Target, an AAA family ATPase from Spiroplasma (possibly just one domain of it): MDKPLATILRPTTVNDIIGQSHLINDKNGIINRILNQKFLTSLIFYGNPGTGKTTIAQALANDLKCEFGVFNGAIDKKENLEKLIKIAQNTKPYIIIIEEIQRMNRDRQDLLLQYLEHGNFILMACTTENPYFVINPALRSRCLLLELKPISNEEMLLGLKKIITNN

Starting design, a 68-residue minibinder: FEFDEDNVVYIEKMKVGGNSFSLVYYKDKDSGELYIILLLKNKILYPGERRNIEVFKLLAKELKKLEQ

Modelled complex:
């Protein structure tokens, strides 16, 4: 009997992202502007589960050619965050992607804010909740809020066809 | 995201342009949610979107038409 194989697989570029044309393909879409102008700013991605919040954050970091680390607010410990912040102090620009930021308590969000205010890193936070209700207002005010919308079945089919034919 | 073959519910394979693609209906162990993933070998080309099985079947049917 073969053992289960666990593999971490992620898209590499923003061009691989299906849907989210309001962010990516629109001439005035913020992702398009960030990439074209190399405008590094902190972001909050929010939307329903499975809309690709973490995936688009990593794809954007890759296209920006920025080193990044990932912190999961639901399962990672404080020392994991402190390690990433230490890396960021020696690597600029550095992106910290935070999954499930709504699962970080007030003290953890305040710590994150302290370092963000000093310009130590660029934040890309991800949440399934409304950021107005779950994220420290001071932290939220330093971020652009980007809503990920559900992907229609038609968009999904067309996107998958494009991926297959381009490979 | 850690891909575990034991969590695969359905798989549809298709050969297009000399490449073997797999459309996978996958149950995430942590959330219990069901995703549609597109693979080429060991690489995820589409990292998943929550959909029901009827959407998976529709996508698999339409994508298989590319086999020529």
């Amino acid at each position: 009997m073969d053992k289960p194989l666990a593999t971490i697989l992620r898209p590499t570029t923003v061009n691989d992202i299906i849907g989210q044309s309001h962010l990516i393909n629109d001439k005035n879409g913020i992702i398009n502007r960030i990439l074209n102008q190399k405008f590094l700013t902190s972001l909050i991605f929010y939307g329903n589960p499975g809309t690709g919040k973490t995936t688009i954050a990593q794809a954007l970091a890759n296209d920006l050619k920025c080193e990044f680390g990932v912190f999961n607010g639901a399962i990672d410990k404080k020392e994991n965050l402190e390690k990433l912040i230490k890396i960021a102090q020696n690597t600029k620009p550095y992106i910290i992607i935070i999954e499930e930021i709504q699962r970080m308590n007030r003290d953890r969000q305040d710590l994150l804010l302290q370092y963000l205010e000093h310009g130590n890193f660029i934040l890309m936070a991800c949440t399934t909740e409304n950021p107005y209700f779950v994220i420290n207002p001071a932290l939220r005010s330093r971020c652009l809020l980007l809503e990920l919308k559900p992907i229609s079945n038609e968009e999904m089919l067309l996107g998958l066809k494009k991926i297959i034919t381009n490979n | 995201f850690e891909f575990d073959e034991d969590n695969v519910v359905y798989i549809e394979k298709m050969k297009v342009g000399g490449n073997s693609f797999s459309l996978v209906y996958y149950k995430d162990k942590d959330s219990g949610e069901l995703y549609i993933i597109l693979l080429l070998k060991n690489k995820i080309l589409y990292p998943g979107e929550r959909r029901n099985i009827e959407v998976f079947k529709l996508l698999a049917k339409e994508l298989k038409k590319l086999e020529q």

The site centred on a target helix carrying Asn153, Met156, Leu157, Leu160, Lys161, Ile163 and Ile164, with Asn167 just beyond it. Beside it lay the target's N-terminal loop, including Arg10 and Ile18, and another loop bearing Pro49 and Gly50. The binder met this largely hydrophobic surface with four strands and a helix. All structures and binding effects here were computed, and none was measured. Each round was compared with the baseline, meaning the best design up to that point.

Round 1 put phenylalanine in place of the binder's Gly48, a fourth-strand residue with no steady target contact. Predicted affinity increased, and the swap entered the baseline. The ring settled against target Ile18, Met156 and Leu160, and the pose shifted. Binder Tyr46 left target Leu160 and hydrogen-bonded to the backbone of target Ile18, while binder Arg51 moved its hydrogen bond from the backbone of target Ile151 to that of Gly50. The ring probably covered a hydrophobic patch that glycine could not reach.

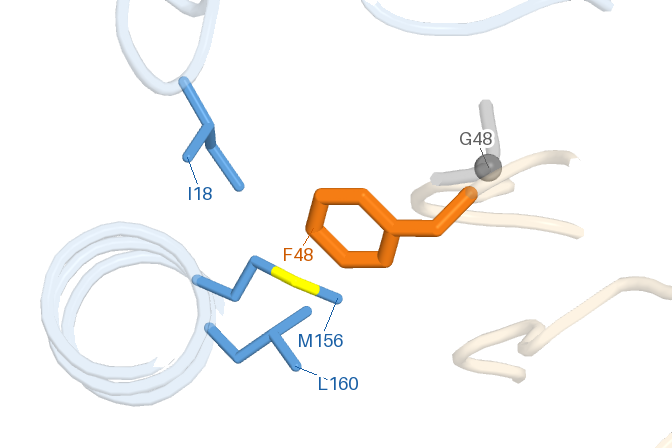
Phenylalanine (new side chain, orange) in place of Gly48 (old residue, gray), with target Ile18, Met156 and Leu160 in blue. The close-ups each come from a single predicted structure, whose polar contacts are dashed; the description keeps to bonds found in a majority of the models.

Round 2 tried alanine in place of Leu63, which reached from the binder's helix to target Leu157, Leu160, Lys161 and Ile164. Predicted affinity decreased sharply. Alanine held none of these contacts, so the swap likely left a gap in the middle of the hydrophobic interface.

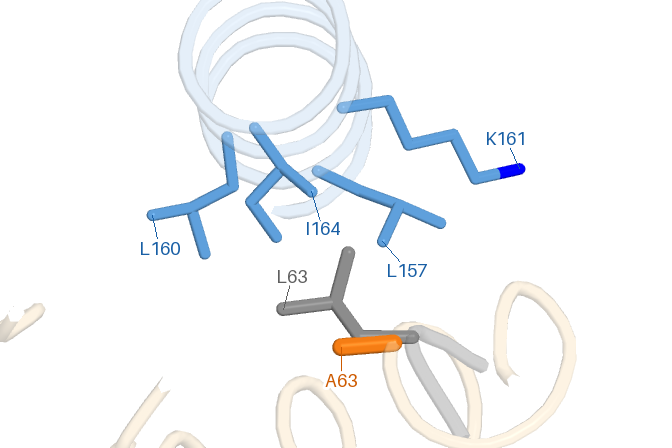
Alanine in place of Leu63, with target Leu157, Leu160, Lys161 and Ile164.

Round 3 combined arginine in place of Leu23 with alanine in place of Val55. On the binder's second strand, Leu23 had only grazed target Leu160, while Val55 on its helix lay against target Met156. The result was a large decrease in predicted affinity, and the binder could not be placed reliably. Burying a charge near the target leucine is a plausible cause, though the smaller side chain at 55 may have contributed.

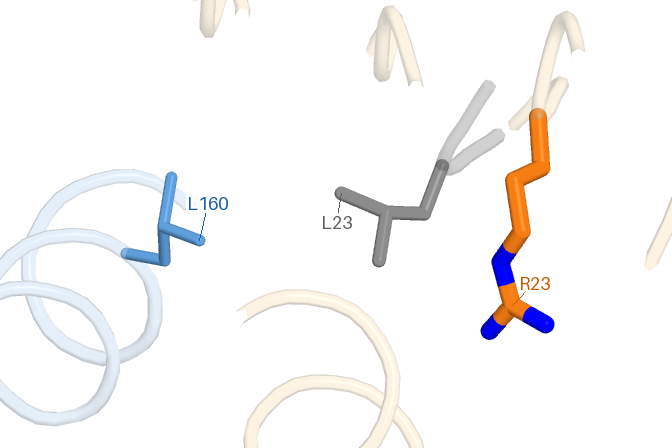
Arginine in place of Leu23, laid onto the earlier design's pose, with target Leu160.

In round 4, leucine went in place of Phe48 and phenylalanine in place of Leu59. Both original residues touched target Met156 and Leu160, with Phe48 also reaching Ile18 and the helix residue Leu59 reaching Leu157. Predicted affinity fell steeply. Leu48 kept only Met156, Phe59 retained its predecessor's partners, and the pose shifted, with binder Arg51 and Val55 leaving target Met156. Poorer coverage at 48, crowding at 59, or both could have been responsible.

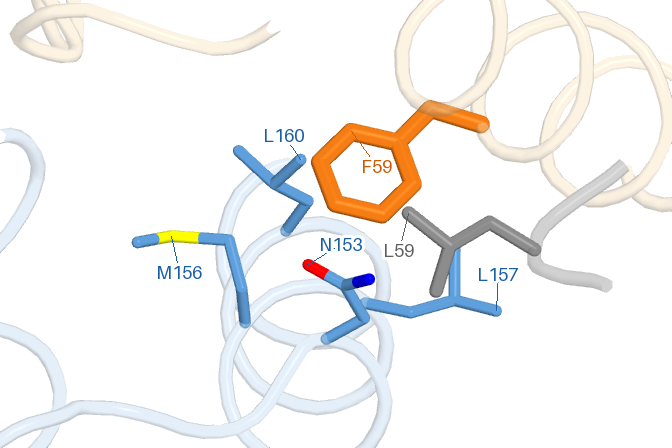
Phenylalanine in place of Leu59, with target Asn153, Met156, Leu157 and Leu160.

Round 5 brought glutamate in place of Pro47, which had no stable target contact from the fourth strand, and glutamine in place of Val55, the neighbour of target Met156. Predicted affinity increased, and both swaps were carried forward. Glu47 formed a salt bridge with target Arg10, and Gln55 hydrogen-bonded to target Asn153. Each seemed to suit a polar group on the rim of the site, but their contributions could not be separated.

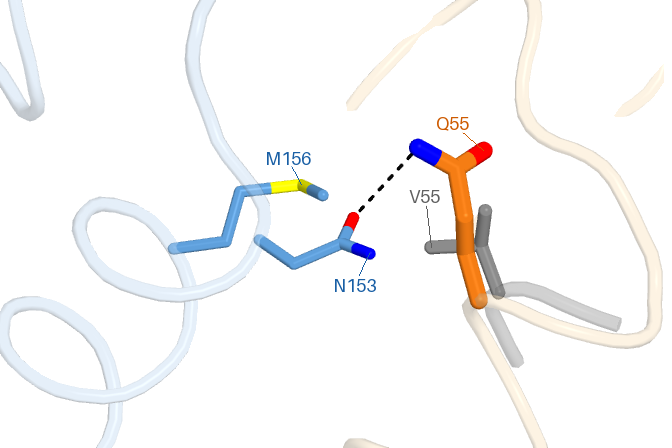
Glutamine in place of Val55, with target Asn153 and Met156.

Round 6 changed two binder loops, with valine in place of Glu2 and phenylalanine in place of Arg50. These had rested on target Pro4 and Pro49, respectively. Predicted affinity decreased greatly, and no trustworthy pose emerged. Both swaps traded a charged side chain for a hydrophobic one, but the modest contacts involved did not explain so large a drop.

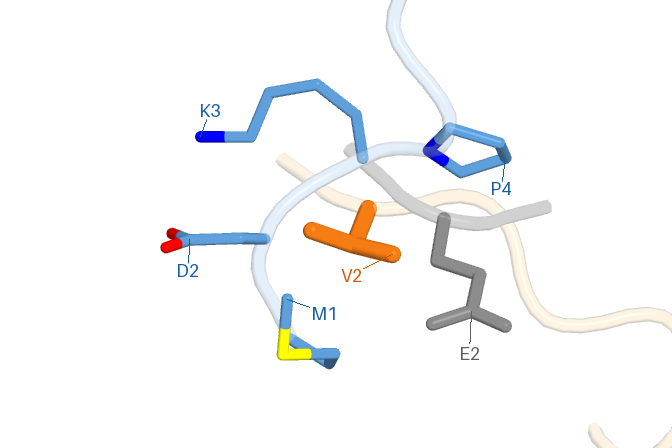
Valine in place of Glu2, laid onto the earlier design's pose, with target Met1, Asp2, Lys3 and Pro4.

Round 7 paired tyrosine in place of Phe21 with aspartate in place of Asn42. Phe21, on the second strand, sat against target Ile164 and Asn167, and the loop residue Asn42 brushed target Thr7. Predicted affinity was about the same, so the baseline stood. Tyr21 stayed on Ile164 and hydrogen-bonded to its backbone, while Asp42 made no lasting contact. Binder Asn19 lost its bond to the backbone of target Asn167, so the gain and loss may have cancelled.

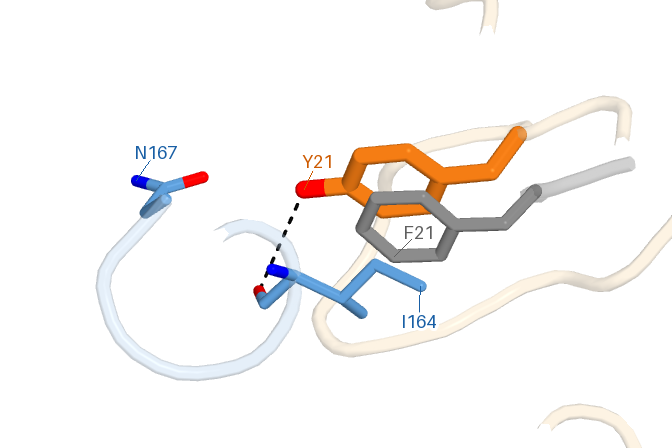
Tyrosine in place of Phe21, with target Ile164 and Asn167.

Round 8 used proline in place of Leu45, the fourth-strand contact with target Ile163, and valine in place of Gln55, the partner of target Asn153. A large decrease in predicted affinity followed, with no dependable pose. Valine had been tolerated at 55 earlier, which made proline the stronger suspect. It lacks a backbone NH and could have distorted the strand.

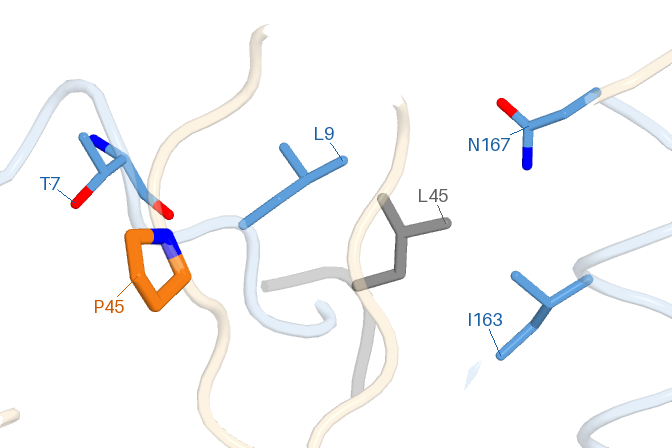
Proline in place of Leu45, laid onto the earlier design's pose, with target Thr7, Leu9, Ile163 and Asn167.

Round 9 placed lysine in place of Glu2, which touched target Pro4, and leucine in place of Gln55, which hydrogen-bonded to target Asn153. Predicted affinity decreased. Lys2 had no steady partner, and binder Ile44 came off target Ile8. Leu55 lay against target Asn153 and Met156, but its side chain could not hydrogen-bond. That loss may have mattered, as may the charge reversal at position 2.

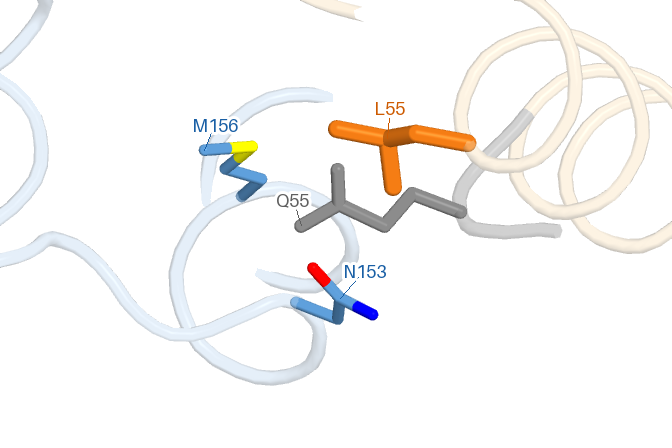
Leucine in place of Gln55, with target Asn153 and Met156.

Round 10 introduced phenylalanine in place of Met14 and isoleucine in place of Leu23. From the binder's first and second strands, these had just skimmed target Ile164 and Leu160, respectively. Predicted affinity went down. Phe14 made firmer contact with Ile164, but Ile23 lost touch with the target. Contacts also rearranged elsewhere, with binder Phe48 leaving target Ile18 and binder Arg51 losing its bond to target Gly50. Those losses perhaps outweighed the new packing.

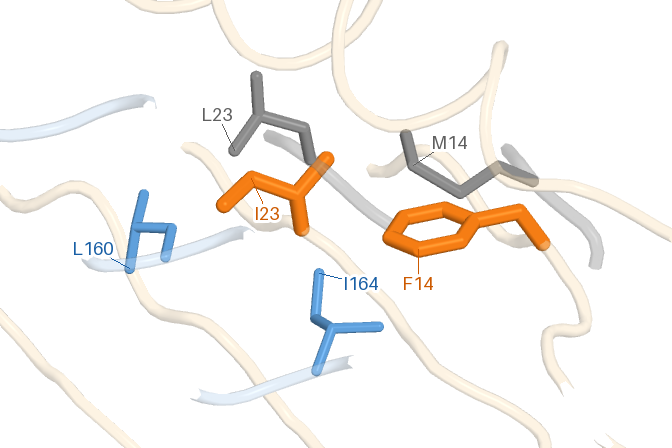
Phenylalanine in place of Met14 and isoleucine in place of Leu23, with target Leu160 and Ile164.

Round 11 had a single swap, isoleucine in place of Lys43, a fourth-strand residue in faint contact with target Ala6 and Thr7. Predicted affinity hardly moved, and lysine stayed. Ile43 did reach target Leu9, but this peripheral contact apparently added little.

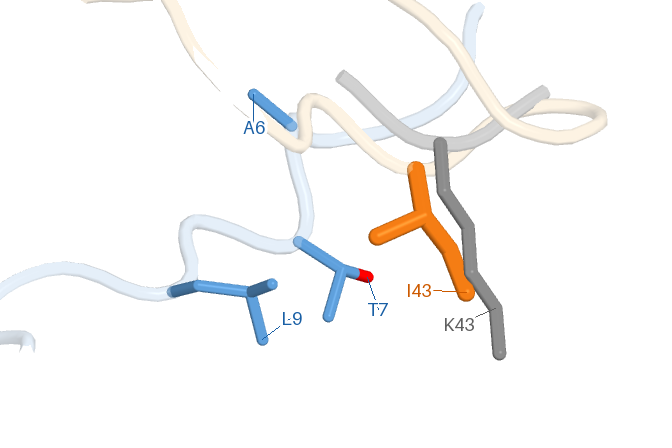
Isoleucine in place of Lys43, with target Ala6, Thr7 and Leu9.

Round 12 took leucine in place of Phe21, the ring on target Ile164 and Asn167, and tyrosine in place of Ile44. That fourth-strand residue had touched target Ile8 and formed backbone hydrogen bonds with target Thr7 and Leu9. The pair decreased predicted affinity. Leu21 held only Ile164, and Tyr44 leaned on Leu9 without the backbone bonds. Binder Asn19 also lost its bond to target Asn167. Either the missing ring or the lost backbone pairing could have loosened the fit.

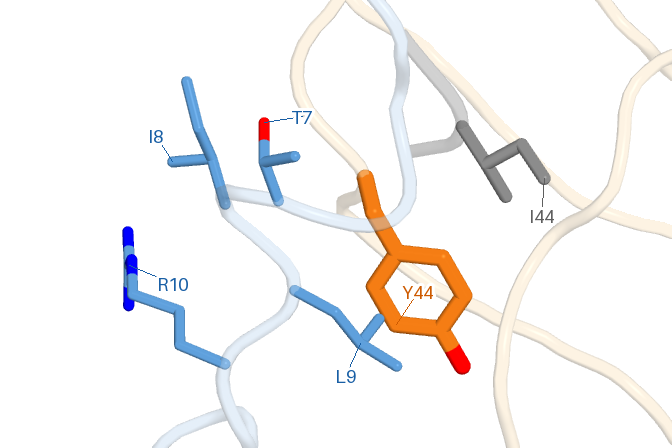
Tyrosine in place of Ile44, with target Thr7, Ile8, Leu9 and Arg10.

Round 13 tested isoleucine in place of Leu38 and tyrosine in place of Phe48. Leu38, on the third strand, covered target Leu160, Ile163 and Ile164, while Phe48 covered Ile18, Met156 and Leu160. Predicted affinity dropped a long way. Ile38 kept only Leu160, and Tyr48 abandoned the hydrophobic patch for target Gly52. Binder Tyr46 and Gln55 lost their hydrogen bonds as well. A hydroxyl was probably unwelcome in that patch, and isoleucine's earlier branching may have fitted poorly at 38.

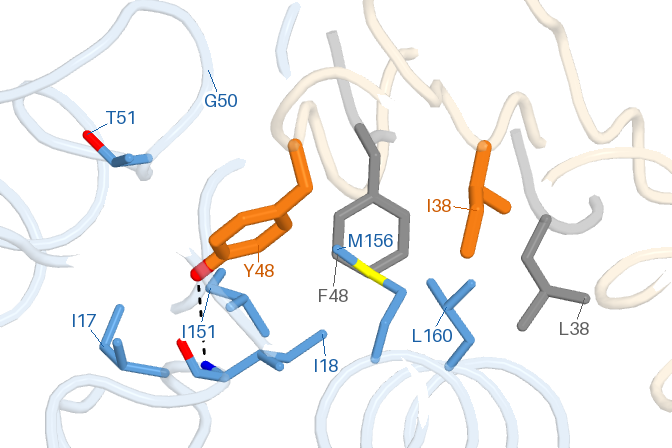
Tyrosine in place of Phe48 and isoleucine in place of Leu38, with target Ile17, Ile18, Gly50, Thr51, Ile151, Met156 and Leu160.

Round 14 enlarged two fourth-strand residues, with phenylalanine in place of Leu45, next to target Ile163, and tryptophan in place of Phe48, on target Ile18, Met156 and Leu160. Predicted affinity decreased substantially. Trp48 kept the same partners, and Phe45 even added target Leu9 and Pro11. However, binder Leu38 lost target Ile163 and Ile164, and binder Leu66 lost Ile164 too. The extra bulk may have propped the interface open.

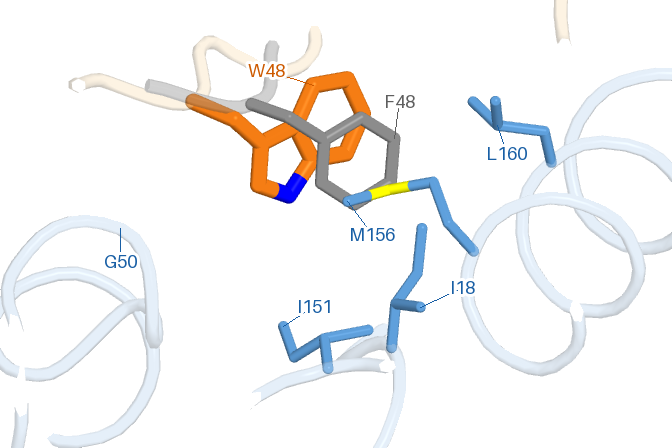
Tryptophan in place of Phe48, with target Ile18, Gly50, Ile151, Met156 and Leu160.

Round 15 put phenylalanine in place of both Met14, at the fringe of target Ile164, and Leu58, a helix residue touching target Asn153. Predicted affinity increased, and both swaps joined the baseline. Phe14 lay against Ile164, Phe58 spanned Asn153 and Leu157, and binder Leu40 reached target Asn167. The rings likely extended coverage at either end of the target helix, although binder Glu47 lost its salt bridge to target Arg10. Phe14 had also appeared in round 10, so the difference may have come from adding Phe58, keeping Leu23, or both.

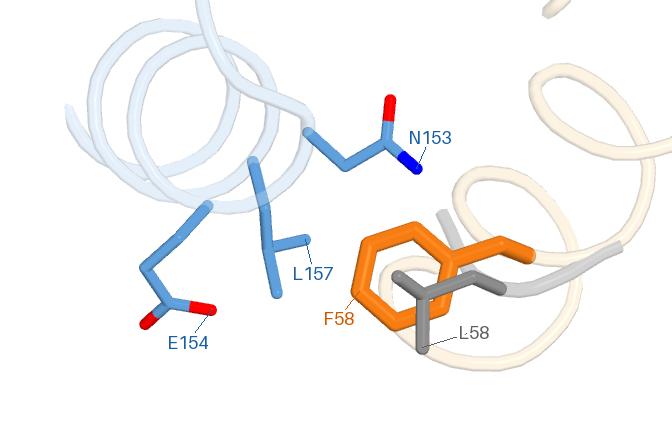
Phenylalanine in place of Leu58, with target Asn153, Glu154 and Leu157.

Round 16 tried tyrosine in place of Phe21 on its own, where the ring met target Ile164 and Asn167. Predicted affinity was essentially unchanged, and phenylalanine was retained. Tyr21 kept the Ile164 packing and hydrogen-bonded to both that residue's backbone and Asn167. Meanwhile, binder Asn19 and Leu40 let go of target Asn167, and binder Leu38 left target Ile163. The hydroxyl seemed only to exchange one set of contacts for another.

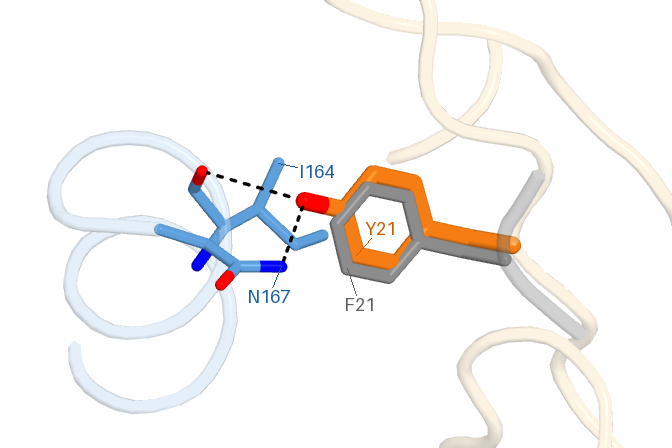
Tyrosine in place of Phe21, with target Ile164 and Asn167.

Round 17 combined tyrosine in place of Phe21, again beside target Ile164 and Asn167, with methionine in place of Leu39, a third-strand residue without a regular target partner. There was no real change in predicted affinity, and neither swap was kept. Tyr21 hydrogen-bonded to Asn167 while binder Asn19 lost its own bond there, and Met39 just grazed target Ala6. Position 39 was probably too far from the interface to add much.

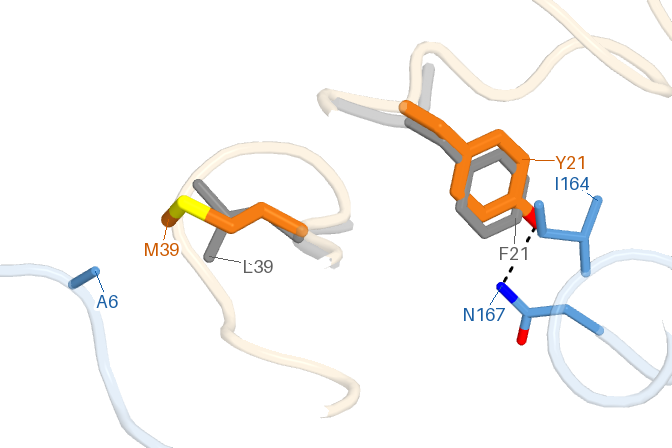
Tyrosine in place of Phe21 and methionine in place of Leu39, with target Ala6, Ile164 and Asn167.

Round 18 used valine in place of Phe21, on target Ile164 and Asn167, and serine in place of Gln55, which now both bonded to target Asn153 and touched Met156. Predicted affinity decreased. Val21 kept only Ile164, which binder Phe14 no longer reached. Ser55 preserved the hydrogen bond but lost Met156. Both smaller side chains gave up packing, which likely explained the decline.

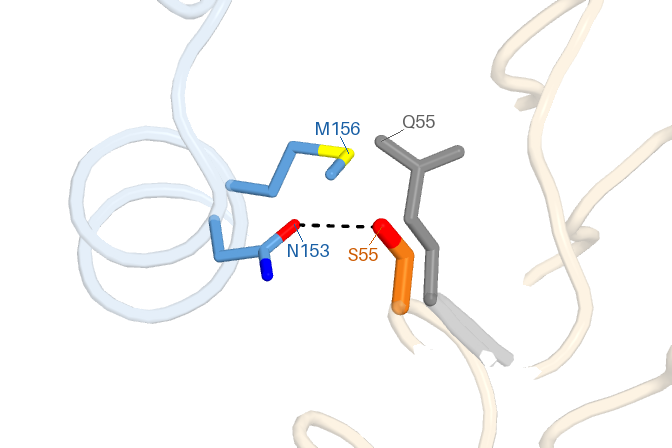
Serine in place of Gln55, with target Asn153 and Met156.

Round 19 paired isoleucine in place of Lys43, whose positive charge now sat near target Arg10, with tyrosine in place of Arg50, which lay on target Pro49 and Gly50. Predicted affinity stayed roughly level, leaving the baseline as it was. Ile43 touched target Leu9, Tyr50 kept arginine's partners, and binder Asn42 and Ile44 formed backbone bonds with target Thr7. The like-charge pairing was perhaps exposed enough to have cost little.

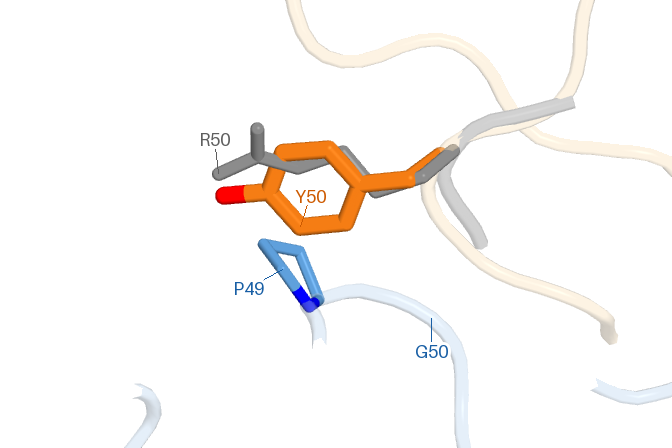
Tyrosine in place of Arg50, with target Pro49 and Gly50.

The best design overall came from round 15 and carried Phe14, Glu47, Phe48, Gln55 and Phe58. Its predicted affinity was far above that of the start, and its interface was modelled with confidence.

Final design: FEFDEDNVVYIEKFKVGGNSFSLVYYKDKDSGELYIILLLKNKILYEFERRNIEQFKFLAKELKKLEQ

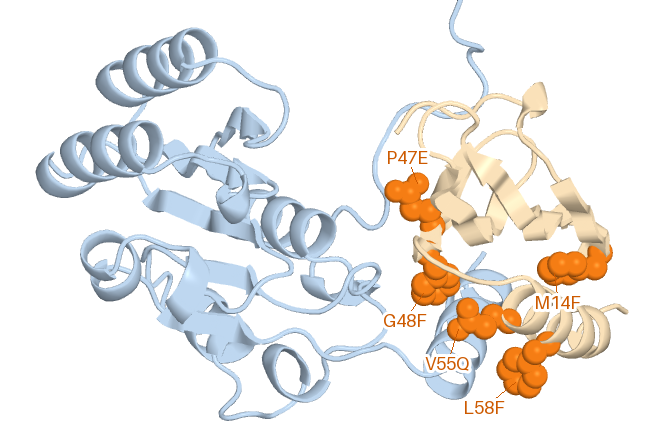
The whole final complex, with the target pale blue, the binder pale orange and the side chains that differ from the start as orange spheres.

The predictions favored closely fitted hydrophobic coverage of the target helix from Met156 to Ile164. The clearest evidence, from single swaps, supported phenylalanine at binder position 48 and leucine at 63. Binder Leu38, Leu45, Leu59 and Leu66 completed that core, with Tyr46 anchored to the backbone of target Ile18. At the edges, the favored binder had phenylalanines at 14 and 58, either phenylalanine or tyrosine at 21, and a glutamine at 55 able to bond to target Asn153 while touching Met156. The support for 14, 55 and 58 came only from paired swaps, as did that for Glu47, whose salt bridge did not persist.

The predictions argued against shrinking binder Leu63. With the caution that these swaps came in pairs, they also disfavored leucine, tyrosine or tryptophan at 48, larger rings at 45 and 59, arginine at 23, proline at 45, and smaller side chains at 21 and 55. Extra contacts from binder positions 39 and 43 to the target's N-terminal loop brought no predicted gain.